# Fitting a helical minibinder to an Rrf2 family regulator

A binder for this site must cover a broad nonpolar surface while accommodating the charged side chains and exposed backbone beside it. Burying hydrocarbon is generally favorable, provided the shapes match and polar groups are not left without partners. The target is an Rrf2 family transcriptional regulator from an Anaerolineales bacterium, possibly a single domain of the protein. All structures and binding outcomes described here come from computation rather than measurement.

Target sequence: MFQVSRRVDYAVRLMIVLSQMPEGSRQTTRLLAKKTGISKPFLHKIAADLVKADLVNTYAGPTGGLELARRPEEITMRHIVEAIERPIVLDPCTARPEACRELTDQVHSYWETLQDAIVRQLDDTPLTALGEGIF

Starting binder, 68 residues: DDDDADADIERFNSLLASFPSMMQNGTGSDKEIESIIKASFKIAKKRKTPLMAIIAQPMFKHFEKANQ

Predicted structure:
């Protein structure tokens, strides 16, 4: 079942900070750790997930760092969440068929409706919307 | 900068996991649900990471619709 984690919370924070940086500038993990309050080791783990999802590029060396792989208006909150916490599934029966334990059809309907609403909200929220003040 | 971040995240996840049953059965009080949604917005503002607020908004709309 989908849950908010510290990892996805921090991933969103990192992406917001990257979206506020000048285009074409790479940000060191040291500076990003300072700006986000994320420890460098944890930031590296989050960045690895984001690189795997093609949301961030990373570069080694003294002039290296992180940058967005796509324009901020093309990156949605759903992209970020699914890079960290794949997949977005709320209903236990859908996420784990073995967890389906005589839940009523009405409970399943509520889960599906809520899941659809959350997924749509995440899809409709580009990174640029977050960078201009929260929500 | 946030001693209570894990507690806030855990509380939000607990509500999310129980939300459909509370809505279906009417067992959660309106004040309880509204309080947690408001807390989610406050946490998002404090942490500059709006994910909980983005998730909480459709939860709130879903709650309002069910109570009409």
């Amino acid at each position: 079942m989908f849950q908010v984690s510290r990892r996805v919370d921090y991933a969103v924070r990192l992406m917001i900070v990257l979206s506020q940086m000048p285009e074409g500038s790479r940000q060191t993990t040291r500076l990003l750790a300072k700006k986000t309050g994320i420890s460098k080791p944890f930031l590296h783990k989050i960045a690895a997930d984001l690189v795997k999802a093609d949301l961030v590029n990373t570069y080694a060396g003294p002039t290296g760092g992180l940058e967005l792989a796509r324009r901020p208006e093309e990156i949605t909150m759903r992209h970020i969440v699914e890079a960290i916490e794949r997949p977005i599934v709320l209903d236990p029966c859908t996420a784990r068929p073995e967890a389906c334990r005589e839940l009523t059809d009405q409970v399943h309907s509520y889960w599906e409706t809520l899941q659809d609403a959350i997924v749509r909200q995440l899809d409709d929220t580009p990174l640029t919307a977050l960078g201009e003040g929260i929500f | 900068d946030d001693d209570d971040a894990d507690a806030d995240i855990e509380r939000f996840n607990s509500l999310l996991a129980s939300f459909p049953s509370m809505m279906q059965n009417g067992t959660g009080s309106d004040k309880e649900i509204e309080s947690i949604i408001k807390a989610s917005f406050k946490i998002a503002k404090k942490r500059k990471t709006p994910l909980m607020a983005i998730i909480a908004q459709p939860m709130f709309k879903h709650f309002e619709k069910a109570n009409q």

The binder meets the target mainly through its first and third helices. Each design below introduces one or more mutations into the parent sequence, the best binder found up to that point.

1. Following P20A, predicted binding affinity turns out higher. Position 20 lies in the binder's first helix, and both proline and alanine rest against the target's W111. Alanine preserves this contact and supplies the backbone NH that proline lacks, so the gain may come from a better-formed helix. P20A enters the parent sequence.

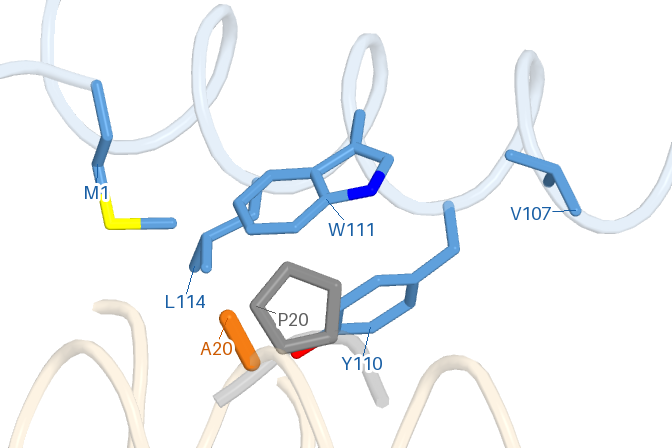
P20A near the target's Y110, W111 and L114, with the old side chain in gray, the new one in orange and target residues in blue. Each close-up shows one of several predicted models, with close polar atoms joined by dashes; only those that persist from model to model count as bonds in the text.

2. When N13T is introduced, predicted binding declines sharply. The binder's N13, in the first helix, lies against the target's Q3 and V4 and hydrogen-bonds to the V4 backbone. Threonine is shorter and branches close to the main chain, so it probably cannot reproduce that bond, although the variant gives no reliable model to inspect. Asparagine stays.

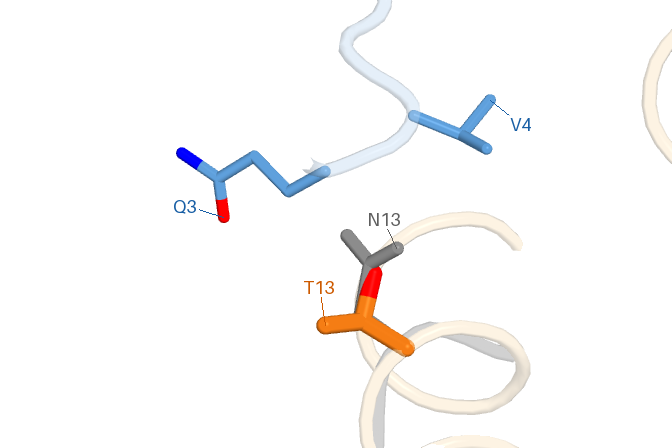
N13T beside the target's Q3 and V4.

3. I54Q has essentially no effect on the computed interaction. Isoleucine in the binder's third helix contacts the target's M77, Q121, L122 and T125. Glutamine gives up M77 but forms hydrogen bonds to Q121 and T125, while the binder's A53 loses touch with the target's F135. Polar gains appear to offset nonpolar losses, and the parent sequence is unchanged.

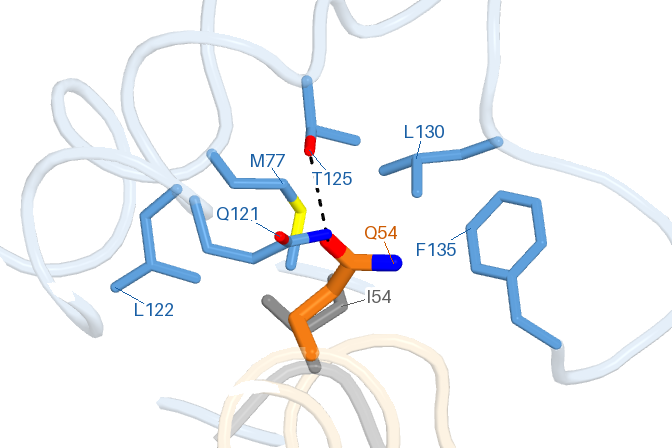
I54Q among the target's M77, Q121, L122 and T125.

4. The L51M variant is predicted to perform worse than the parent sequence. The binder's L51, early in the third helix, fills a hydrophobic pocket lined by the target's V8, V12, M77 and V81. Methionine is also nonpolar, but its longer, flexible chain may fill the space less well. With no dependable placement for the variant, this remains an inference. Leucine is retained.

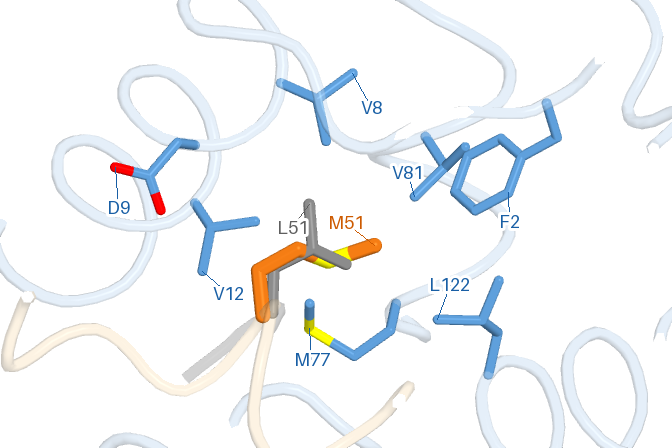
L51M with the target's V8, V12, M77 and V81.

5. For the H62E variant, the predicted strength of binding grows. Histidine in the binder's third helix leans against the target's Y110, whereas glutamate only grazes Y110, T113, L114 and A117. No new hydrogen bond or salt bridge appears, so the contacts do not explain the gain. H62E is carried forward.

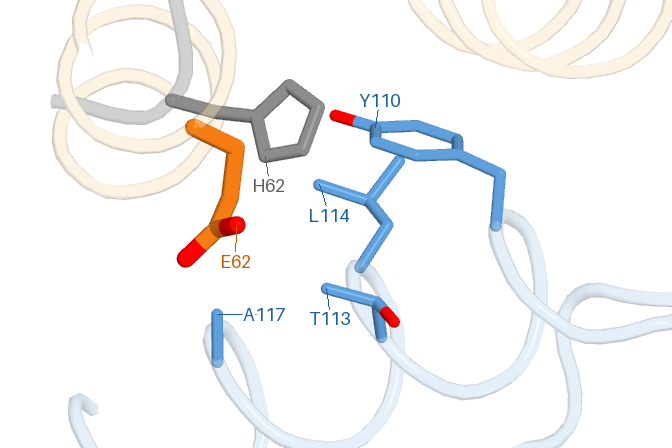
H62E near the target's Y110, T113, L114 and A117.

6. Computed affinity after A17N turns out lower. Alanine in the binder's first helix lightly brushes the target's M1 and W111, and asparagine makes similarly faint contact with M1 and Q3. The amide finds no hydrogen-bond partner on the target, and asparagine's weaker preference for helices may add a cost. Alanine stays.

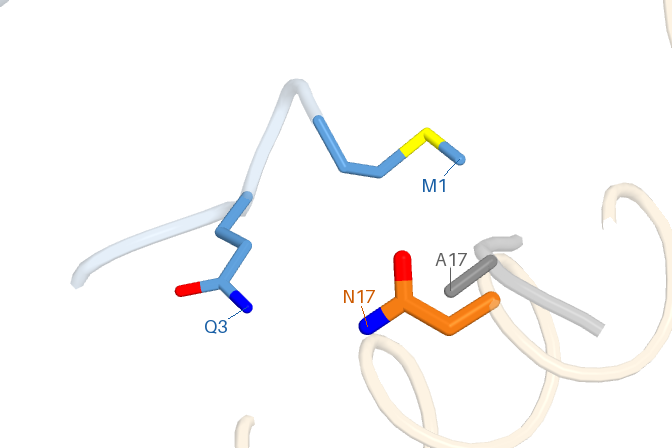
A17N beside the target's M1 and Q3.

7. When A20P restores the original proline, modelled binding declines. Proline touches the target's L114 as well as W111, but the binder's Q24, one turn along, loses its own contact with W111. The result agrees with design 1 and suggests that local helix geometry matters more here than an extra contact. The parent sequence keeps alanine.

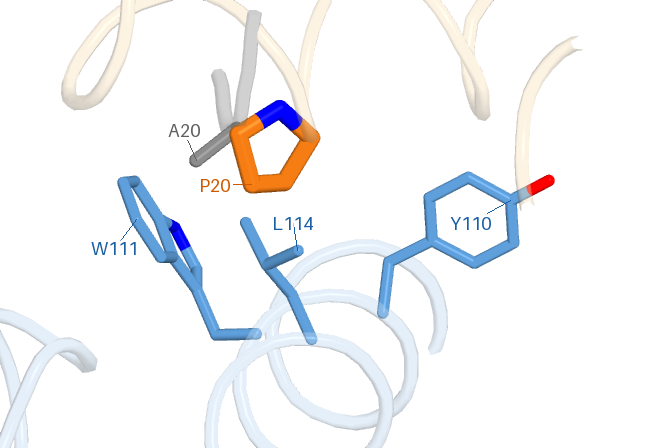
A20P next to the target's Y110, W111 and L114.

8. Q24W is computed to be unfavorable. The binder's Q24, in the first helix, lies against the target's Y110 and W111 and hydrogen-bonds to the Y110 backbone. Tryptophan instead meets L103, V107 and W111, forfeiting that bond. Hydrogen bonds from the binder's D2 and Q57 to the target's R6 and Q121 also disappear. The added nonpolar surface apparently cannot repay these losses, and glutamine remains.

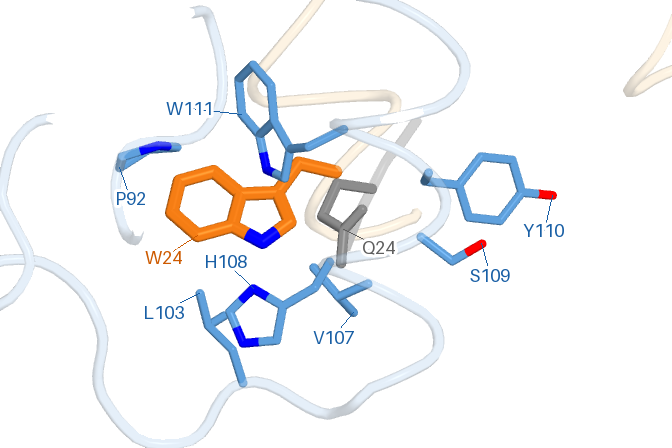
Q24W with the target's L103, V107, Y110 and W111.

9. The variant combining F12M, A20E and L51I performs far worse than the parent sequence in prediction. In the parent, the binder's F12 covers the target's V4, A20 meets W111, and L51 contacts V8 and V12. The mutations remove an aromatic ring, introduce charge at a nonpolar contact and move the branch point of a pocket residue. Any could be responsible, and the complex is too uncertain to distinguish them. None is kept.

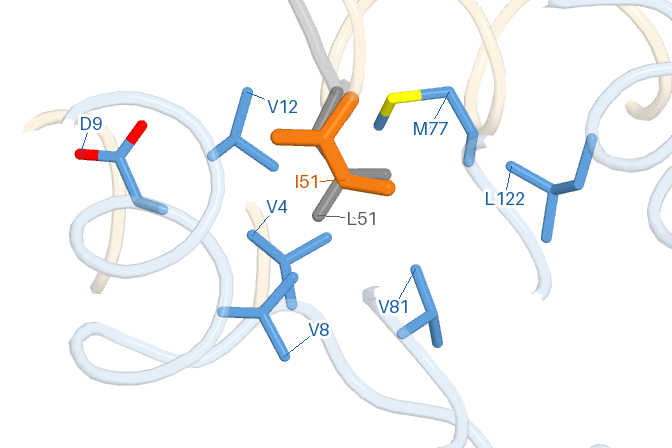
L51I near the target's V8, V12, M77 and V81.

10. For the A5L variant, the expected strength of binding grows substantially. Alanine near the start of the binder's first helix scarcely reaches the target's R6, whereas leucine nestles against R6, D9 and Y10. Charged and polar residues also carry hydrocarbon surface, and covering the arginine stem and tyrosine ring plausibly provides the gain. A5L joins the parent sequence.

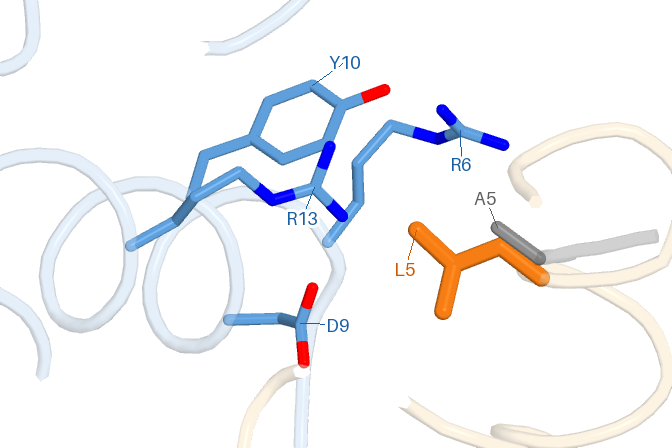
A5L beside the target's R6, D9, Y10 and R13.

11. Predicted affinity following P58Y turns out much lower. The binder's P58, in the third helix, sits against the target's A117, I118 and Q121. A tyrosine ring is probably too bulky for this close approach between helices, although the variant's binding position is too uncertain to show a clash. The mutation is discarded.

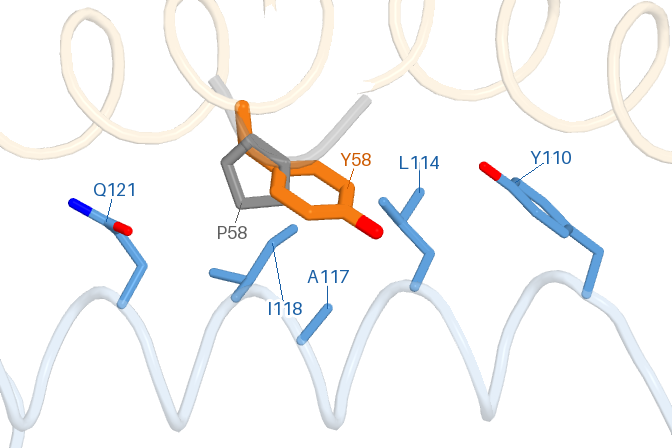
P58Y facing the target's A117, I118 and Q121.

12. When L16A is introduced, computed binding declines. Leucine in the binder's first helix reaches the target's I118, while alanine makes no consistent contact. The binder's K61 also loses a hydrogen bond to the target's Q121, and its R47 comes close to the similarly charged R13 of the target. Removing leucine may leave a gap that loosens the surrounding structure. Leucine stays.

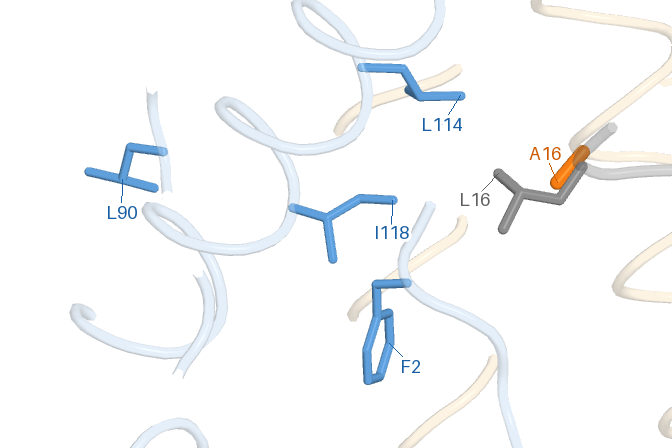
L16A near the target's F2, L90, L114 and I118.

13. R47Q is predicted to be unfavorable. Arginine in the binder's second helix has no persistent target contact in this parent, and the glutamine variant adds a backbone hydrogen bond to the target's R13. However, R13 loses its salt bridge with the binder's D2, and the binder's L16 and T49 lose contact with the target's I118 and V12. These losses may outweigh the new bond and the gains elsewhere. Arginine is retained.

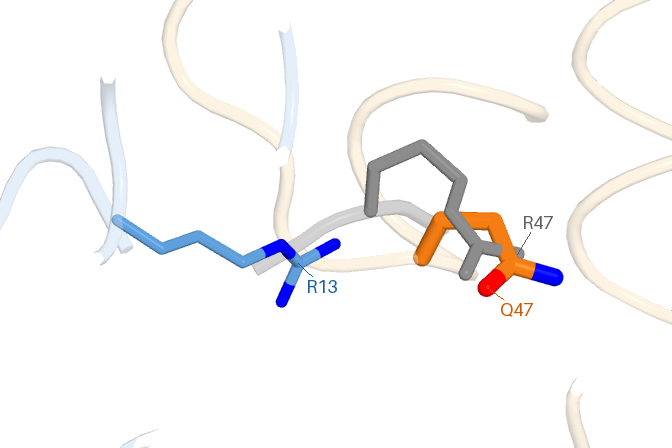
R47Q beside the target's R13.

14. The variant carrying S14E, T49S and P58V is predicted to perform better than the parent sequence. In the binder's first helix, S14 grazes the target's R96, while glutamate makes no steady contact. In the loop before the third helix, serine replaces threonine's contacts with the target's D9 and V12 by a hydrogen bond to D9. Valine at 58 keeps proline's contacts with the target's A117, I118 and Q121 and restores a backbone NH. The new bond and a more regular helix are both plausible contributors, but no single mutation can be credited. All three are carried forward.

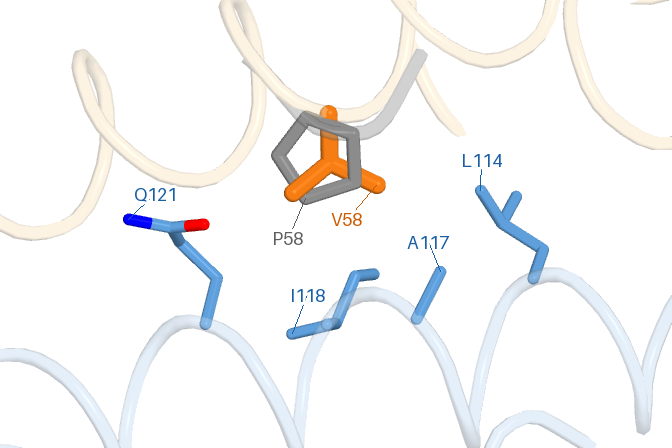
P58V facing the target's L114, A117, I118 and Q121.

15. With R47Q, K48G and K61R together, the modelled strength of binding is about the same. The binder's Q47 removes a positive charge near the target's R13 and bonds to it through the backbone, while G48 in the following loop just brushes R13. In the third helix, R61 turns lysine's faint contact with the target's Q121 into a hydrogen bond. Meanwhile, the binder's D2 switches its salt bridge from the target's R13 to R6, and its L51 loses the target's V81. The changes seem to cancel, and none is kept.

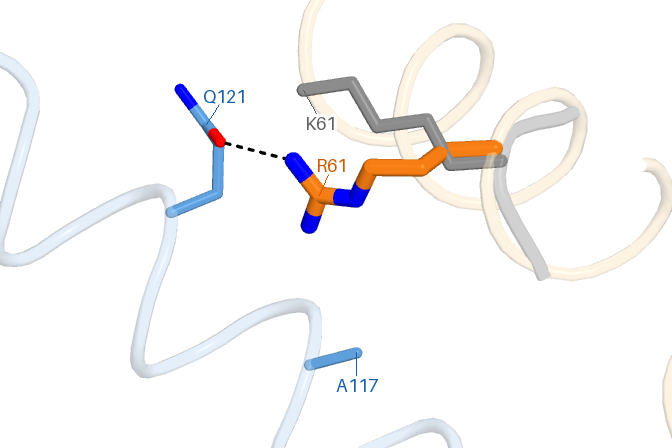
K61R near the target's A117 and Q121.

16. Following N13W, A20L and S49W, computed affinity turns out far lower. The binder's L20 extends the contact with the target's W111 to Y110 and L114. However, W13 meets the target's F2 at the expense of the bond to the V4 backbone, and W49 lies against the target's S5 and D9 without serine's hydrogen bond. The binder's D2 also loses its bonds to the target's R6, Y10 and R13. Added bulk seems to disrupt the polar anchors, though the mutations cannot be judged separately. The parent sequence stands.

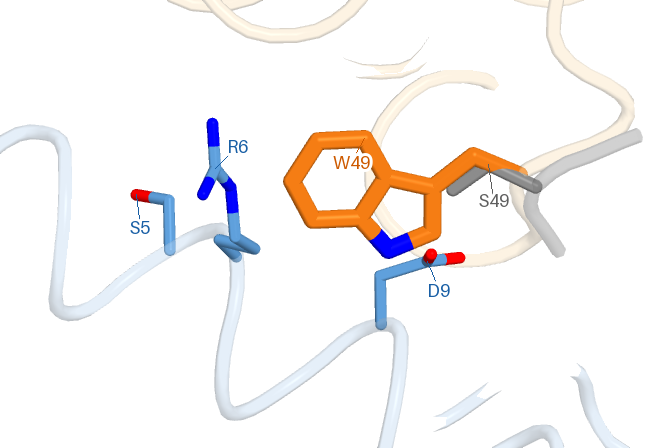
S49W beside the target's S5, R6 and D9.

17. When M23Y is introduced, predicted binding declines. Methionine and tyrosine at this position in the binder's first helix both rest against the target's Y110, so the ring gains no new partner. A distant backbone hydrogen bond from the binder's D2 to the target's R6 is lost, but the local contacts offer no clear explanation. Methionine stays.

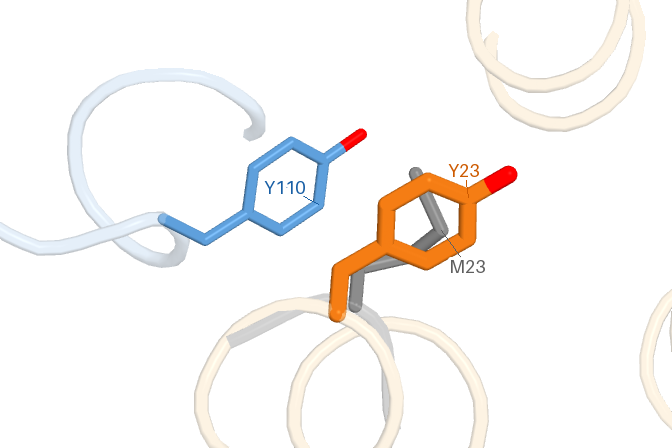
M23Y next to the target's Y110.

The best binder overall is design 14, which carries A5L, S14E, P20A, T49S, P58V and H62E. It is predicted to bind far better than the starting sequence, and its interface is modelled with confidence.

Final binder: DDDDLDADIERFNELLASFASMMQNGTGSDKEIESIIKASFKIAKKRKSPLMAIIAQVMFKEFEKANQ

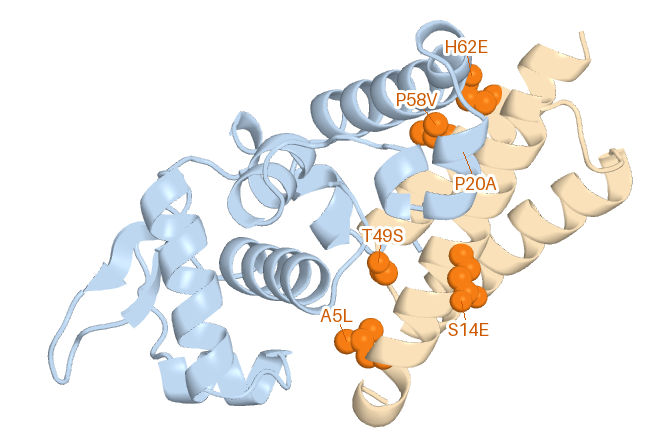
The final complex, with the target in pale blue, the binder in pale orange and side chains that differ from the start as orange spheres.

For this target, the predictions favor a closely fitted nonpolar core. The binder's L51 occupies the pocket formed by the target's V4, V8, M77 and V81, with the binder's F12, P50, M52 and I55 covering nearby surface. Leucine is also preferred at binder position 16. A compact residue at 58 suits the target's A117, I118 and Q121, while position 54 accepts isoleucine or glutamine. Along the target's Y110 and W111, the favored binder residues are alanine at 20 and methionine at 23, with glutamate nearby at 62. The largest gain from a single mutation comes from leucine at 5, laid against the target's R6 and Y10.

Around this core, the predictions favor keeping specific polar partners: the binder's N13 and Q24 for the target's backbone at V4 and Y110, and its D2 and D6 for the target's R13 and R6. Serine at 49 offers a bond to the target's D9, although its benefit is not isolated. The predictions argue against proline at binder position 20, asparagine at 17, methionine at 51, and the aromatic replacements tried at 23, 24 and 58. Added bulk is best reserved for places where it reaches uncovered surface without displacing a polar anchor.